# Interface changes in a minibinder against dTDP-4-dehydrorhamnose 3,5-epimerase

The target was dTDP-4-dehydrorhamnose 3,5-epimerase from a Marinimicrobia bacterium.

Target sequence: MRRDEDGYNGFGEAYFSTVDQGEIKAWKKHRTMYCNLVVIEGEVKFNLFDDRQTSQTQSQNMSLLLSRNNYARLTIPPHIWFGFKGLGQNNVILNMASLIYDPEEVINLHLNNSIIPNIDW

Starting binder sequence: MKVEKLEDGYKVTLDDGREVILKRKGDQYIANPDPSLNINLQDAFDAAMEVLKRGLISEPVAFRDASNDEIVAEIDSL

Here is the predicted structure of the unmutated complex.
Amino acid sequence: MRRDEDGYNGFGEAYFSTVDQGEIKAWKKHRTMYCNLVVIEGEVKFNLFDDRQTSQTQSQNMSLLLSRNNYARLTIPPHIWFGFKGLGQNNVILNMASLIYDPEEVINLHLNNSIIPNIDW
Amino acid sequence: MKVEKLEDGYKVTLDDGREVILKRKGDQYIANPDPSLNINLQDAFDAAMEVLKRGLISEPVAFRDASNDEIVAEIDSL
């Protein structure tokens, strides 16, 4: 990721995350942090959900499969719920966050919650 | 899906005949859901991914809330 590319909103930290086959890590929403994500190994299904009350996409979801064979950078802005499921045997995600880790930045919901309807994982 | 080049973007015709417009704005393309045309966020995303997969653009695609400039997501092919 370059400083002059779209999706760049400052640099706080970058790190690699793993997700086991069949493991789901959801739901997260950031207050101000932008996430730029690339799947560098395996295959990962991302689900995004928009619950913003003034949005024309309110209550809509979007799903995306990323891998080395479907290779792209996903930018998730603040206020968008997201989660991901590991599909490959070994799955590695490069996370490029616009802020340094702050536990007050993230809001979490359990998979079984009353805000985000059941989404096919 | 059918993909047609426009003067300032692309028109993607979904298999059911609905149309999604990718419009160039600066260094990116914009894909907007449109409730009046029954185009939801997934439809806009699927259309944009088809254009990217065909190699027709190298610029990122931003998926915007049509009511304002706030994005829902961006995709940049690598």

All structures and outcomes were computational predictions, and none was confirmed by experiment.

## Binder helix 1, strand 6 and surrounding positions

With binder changes F45L, P60S and I71E, predicted binding came out far weaker than for the starting parent sequence. Phe45 had rested against target Met62 and Leu64, Pro60 against target Asp6, and Ile71 against target Pro77. The mutant could not be placed reliably. Reduced hydrophobic contact was a plausible cause, although no change was tested alone.

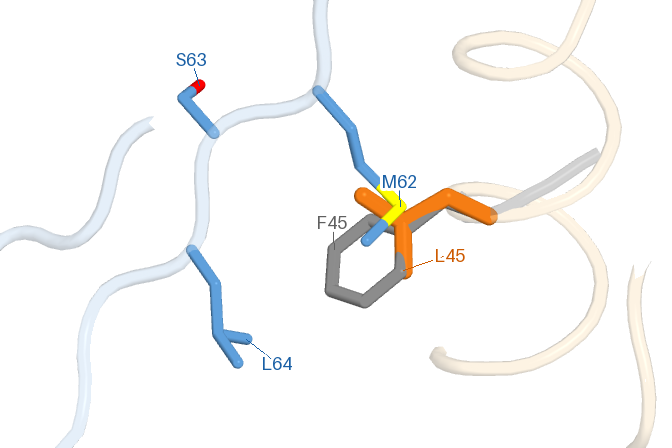
F45L overlaid on the parent pose, with the old side chain gray, the new one orange, and target Met62, Ser63 and Leu64 blue. Each close-up shows one of several predicted models, with close polar atoms joined by dashes; some don't hold up in repeat predictions, and the text doesn't count them.

Q28F, N40S and E70K together kept predicted binding steady and were not retained. Binder position 28 lost its hydrogen bond to target Asp6, while position 40 still grazed target Gln60. Position 70 traded a salt bridge with target Arg52 for a hydrogen bond to target Thr54, suggesting that the bridge was replaceable in this setting.

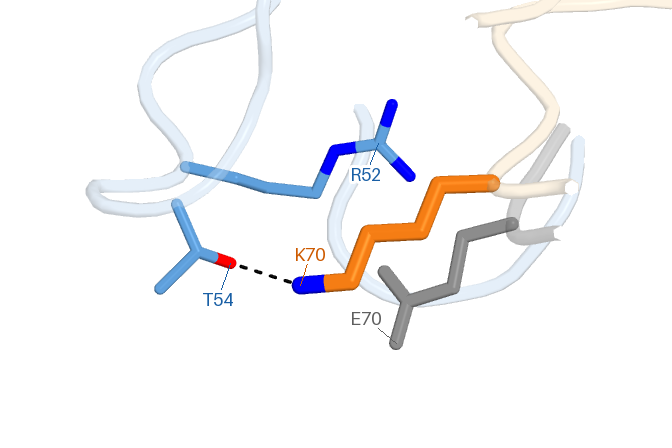
E70K with target Arg52 and Thr54.

Once E70D, V72S and A73L were introduced, binding was expected to decrease relative to the parent sequence, and no dependable pose emerged. Binder Val72 and Ala73 had both lain in light contact with target Leu48 and Pro77. A polar serine or bulkier leucine may have fitted poorly there, and the shorter Asp70 may have strained the salt bridge with target Arg52.

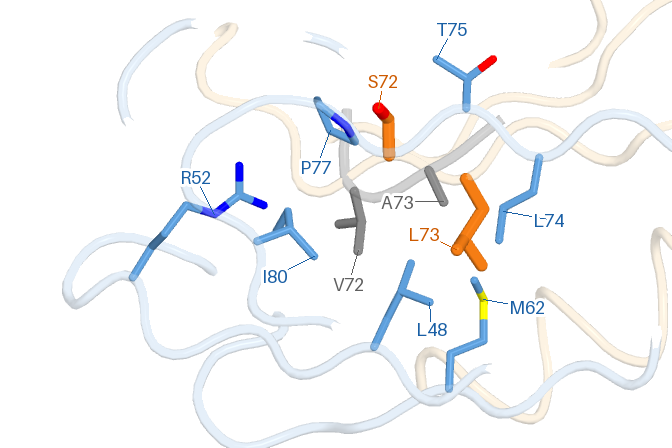
V72S and A73L overlaid on the parent pose, with target residues including Leu48, Leu74, Pro77 and Ile80.

In the presence of A73F alone, modelled binding appeared greatly diminished, and the binder's placement became uncertain. Ala73 had only skimmed target Leu48, Met62, Leu74, Thr75 and Pro77. Although largely hydrophobic, this surface probably left too little room for a ring.

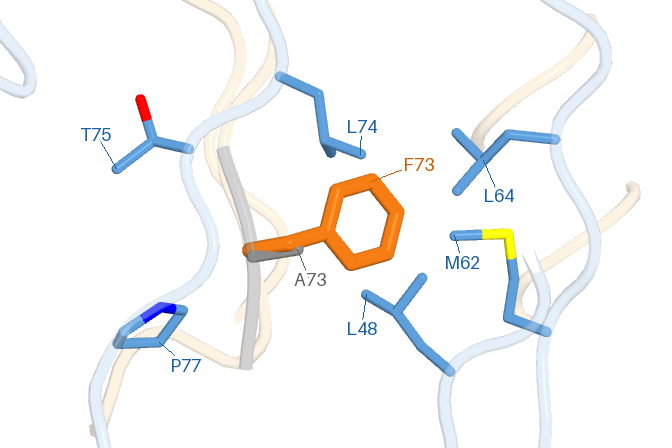
A73F with target Leu48, Met62, Leu64, Leu74, Thr75 and Pro77.

The combination of S67W, I71R and A73L was predicted to be strongly affinity-reducing, with no reliable binding mode. Binder Ser67 had contacted target Gln56, and the backbone of Ile71 had hydrogen-bonded to target Arg52. Arg71 may have brought like charges together, while enlargement of position 73 again accompanied a loss.

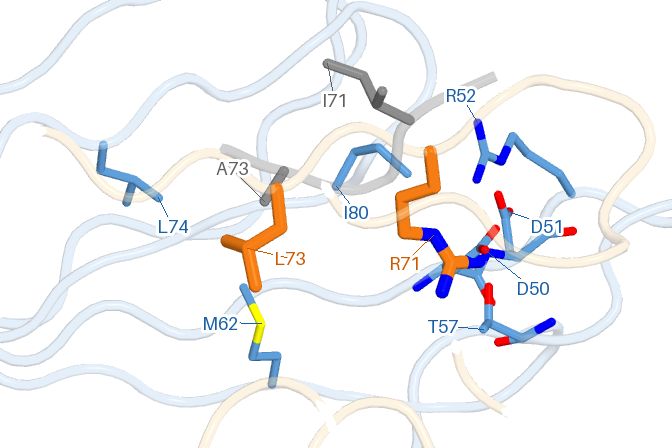
A73L and I71R overlaid on the parent pose, with target residues including Asp50, Arg52, Met62 and Leu74.

## The target surface around Met62 and Asn70 to Ala72

With S77V, predicted binding came out stronger, and this mutant became the parent sequence. Both serine and valine made only marginal contact with target Tyr71 and Ala72, so the contacts did not explain the gain. Valine's preference for β-strands may have steadied binder strand 6.

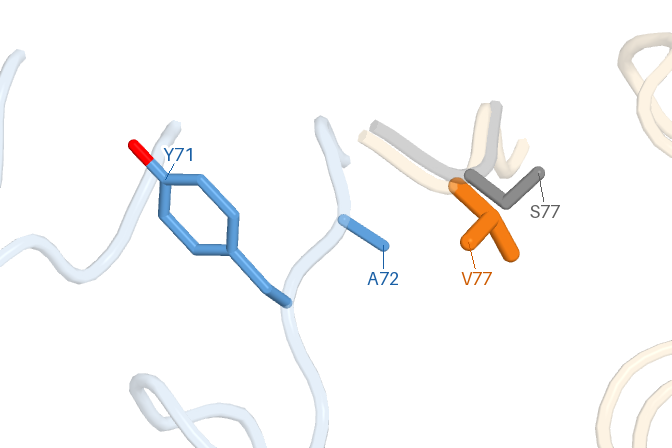
S77V with target Tyr71 and Ala72.

Here F63L raised predicted binding and was carried forward. Phe63, on binder strand 5, had made no consistent target contact, whereas Leu63 settled against target Met62. Binder Gln42 gained contact with the same methionine. The smaller, still hydrophobic leucine apparently allowed a closer fit around it.

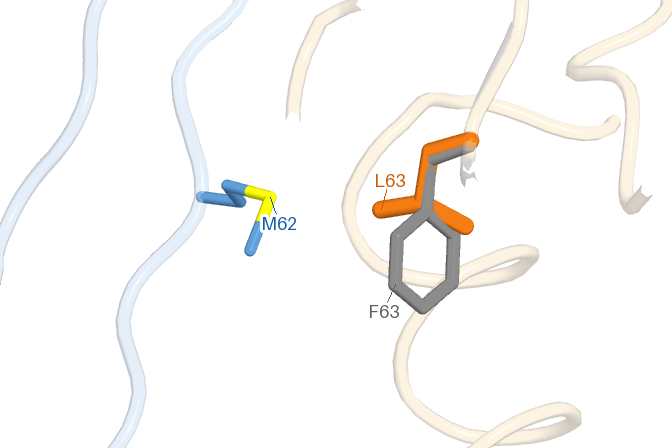
F63L with target Met62.

Once K53S was introduced, binding was expected to stay level with the parent sequence, and the change was dropped. Binder Lys53 had only brushed target Asn70, and serine made no lasting contact. A hydrogen bond from binder Asn68 to the backbone of target Thr54 also disappeared, suggesting that neither interaction contributed much.

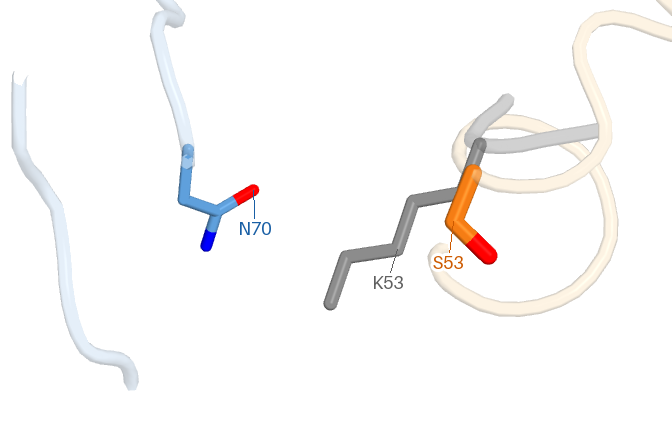
K53S with target Asn70.

In the presence of D34S, F45Y and M49Q, modelled binding appeared enhanced, and all three entered the parent sequence. Binder Tyr45 preserved the aromatic contact with target Met62 and Leu64, and Gln49 hydrogen-bonded to target Asn70, which Met49 had scarcely reached. Position 34 stayed off the interface, while binder Ile75 lost its packing against target Leu74. The pairing of two polar amides was a plausible source of the gain but was not isolated.

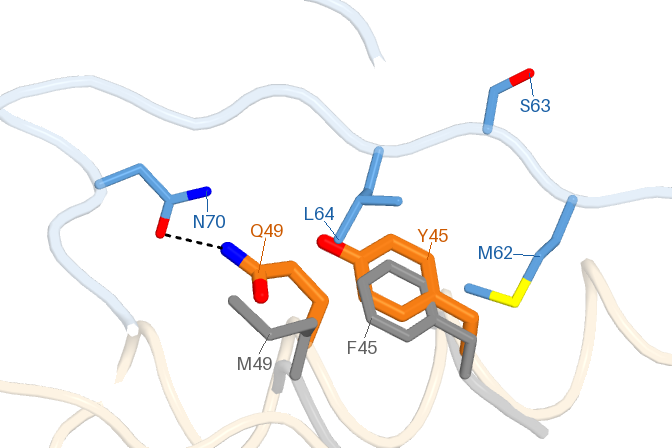
F45Y and M49Q with target Met62, Ser63, Leu64 and Asn70.

## The strand pairing at target Arg73, the Met62 patch and flanking loops

The combination of P33F, N40S and D76L was predicted to be affinity-enhancing and was retained. Binder Leu76 gave up a salt bridge with target Arg73 but kept the backbone hydrogen bond and packing there. It also removed a negative charge near target Glu5, possibly relieving repulsion.

Binder position 33 exchanged packing against target Thr57 for slight contact with target Gln60, and the faint contact of position 40 moved from target Gln60 to Ser59. Among other adjustments, binder Val72 gained contact with target Ile80, and binder Gln28 lost its hydrogen bond to target Asp6. No single change could be credited.

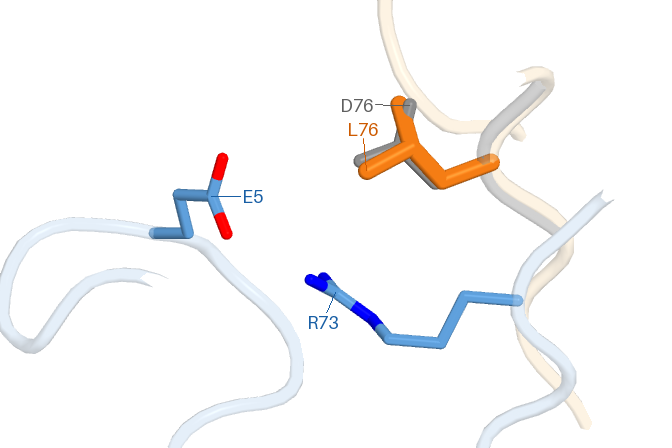
D76L with target Glu5 and Arg73.

With L63N, predicted binding came out far weaker than for the parent sequence. Asparagine kept little of leucine's contact with target Met62. Because the two side chains are similar in size, the loss pointed to a need for hydrophobic character at this position.

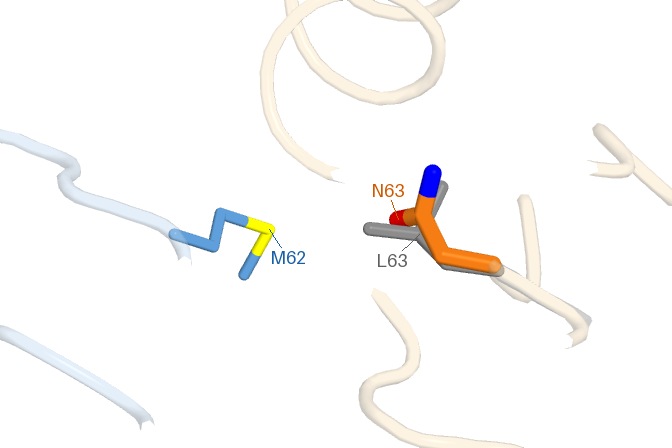
L63N with target Met62.

Here Q42L, S67Q and N68H sharply lowered predicted binding and left the pose unresolved. Binder Gln42 had lain against target Met62 and hydrogen-bonded to the backbone of target Ser63, a bond that a leucine side chain cannot form. Binder Ser67 had hydrogen-bonded to target Gln53, which Asn68 touched lightly. Disruption at either site could have contributed.

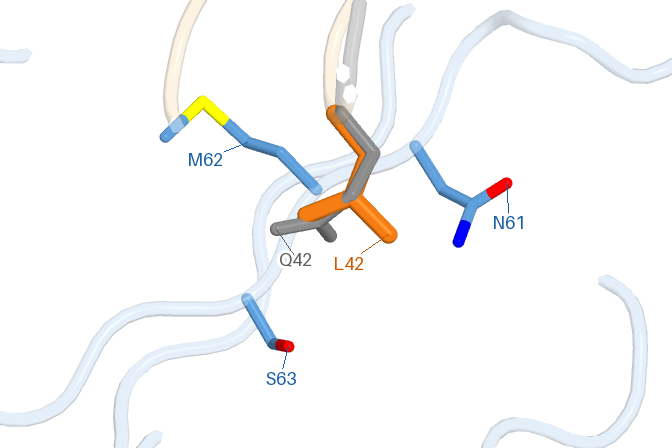
Q42L overlaid on the parent pose, with target Asn61, Met62 and Ser63.

Once P60G, E70D and L78F were combined, binding was expected to decrease greatly. Binder Leu78 had nestled among target Val38, Tyr71, Ala72 and Arg73, whereas Phe78 packed only against Tyr71 and lost the backbone hydrogen bond to it. Binder Asp70 lacked the salt bridge with target Arg52, and position 60 lost a faint contact with target Asp6. The pose shifted, and binder Gln42 left target Met62 and Ser63. A poorly fitting terminal ring was one possible cause.

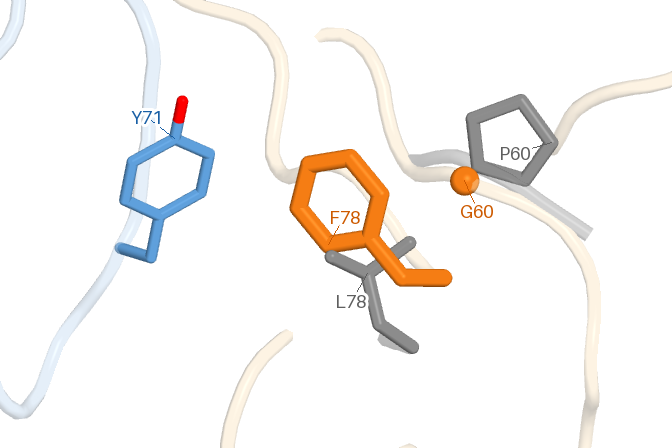
L78F and P60G with target Tyr71, the parent binder overlaid on the new pose.

In the presence of D65E, N68F and E74D, modelled binding appeared severely diminished, and no trustworthy placement was found. Binder Glu74, despite lying against the like-charged target Asp6, had hydrogen-bonded to the backbones of target Gly7 and Thr75. Aspartate may have been too short to reach Gly7. Effects from binder position 65, previously near target Asp50, or position 68, near target Gln53, could not be excluded.

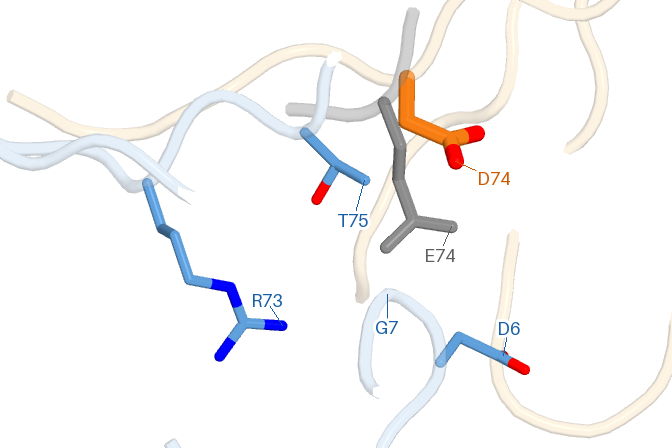
E74D overlaid on the parent pose, with target Asp6, Gly7, Arg73 and Thr75.

The combination of S40D, Q49M and E70Y was predicted to be strongly affinity-reducing. The binder adopted a different pose, with Tyr70 engaging target Thr75 and Pro77 in place of Arg52. Binder Met49 lacked the hydrogen bond to target Asn70, and Asp40 made no stable contact. The new tyrosine contacts apparently did not compensate for the rearrangement.

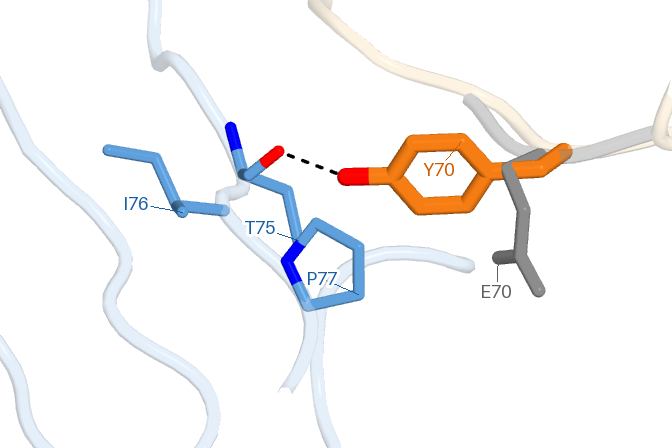
E70Y with target Thr75, Ile76 and Pro77, the parent binder overlaid on the new pose.

With L76F, predicted binding came out about equal to that of the parent sequence, which was kept. Phe76 preserved both the backbone hydrogen bond and the packing with target Arg73, although binder Leu78 lost its contact with that residue. Extra bulk seemed tolerated here but offered no benefit.

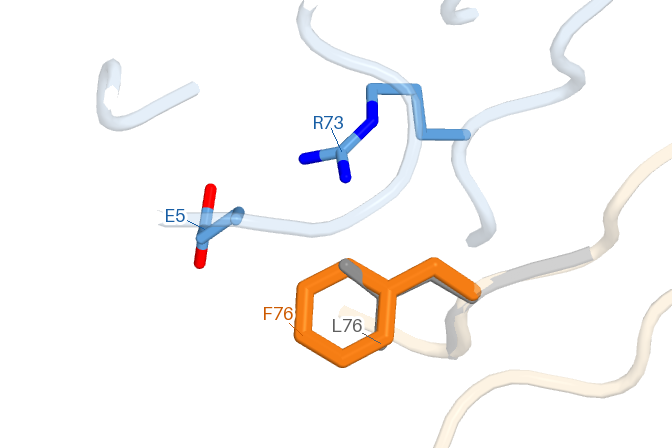
L76F with target Glu5 and Arg73.

## The interface as a whole

The best design carried P33F, D34S, N40S, F45Y, M49Q, F63L, D76L and S77V. It was predicted to bind far better than the starting design, with a confidently modelled interface.

Final binder sequence: MKVEKLEDGYKVTLDDGREVILKRKGDQYIANFSPSLNISLQDAYDAAQEVLKRGLISEPVALRDASNDEIVAEILVL

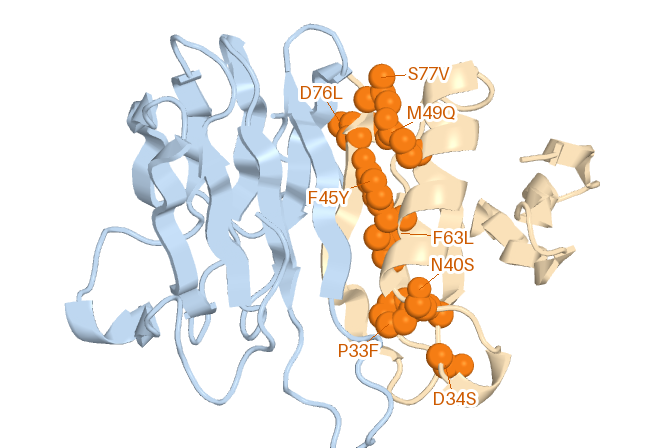
The final complex, with the target pale blue, the binder pale orange and side chains that differ from the start as orange spheres.

The predictions favored a binder anchored in two regions. In the first, target Met62 was covered by a medium-sized hydrophobic side chain at binder position 63 and an aromatic one at 45, which also reached target Leu64. Glutamines at binder positions 42 and 49 added hydrogen bonds to the backbone of target Ser63 and to target Asn70.

In the second, binder positions 74, 76 and 78 paired backbone to backbone with target Thr75, Arg73 and Tyr71. The favored strand had alanine at 73, glutamate at 74, leucine or phenylalanine at 76 and valine at 77, followed by leucine at 78. Binder Glu70 paired with target Arg52, although one mutant tolerated lysine there.

The predictions argued most directly against bulk at binder position 73 and a polar residue such as asparagine at 63. Leucine at 42 or 45, a charge at 71, aspartate at 70 or 74, tyrosine at 70 and phenylalanine at 78 also appeared unfavorable, but each was seen only alongside other changes.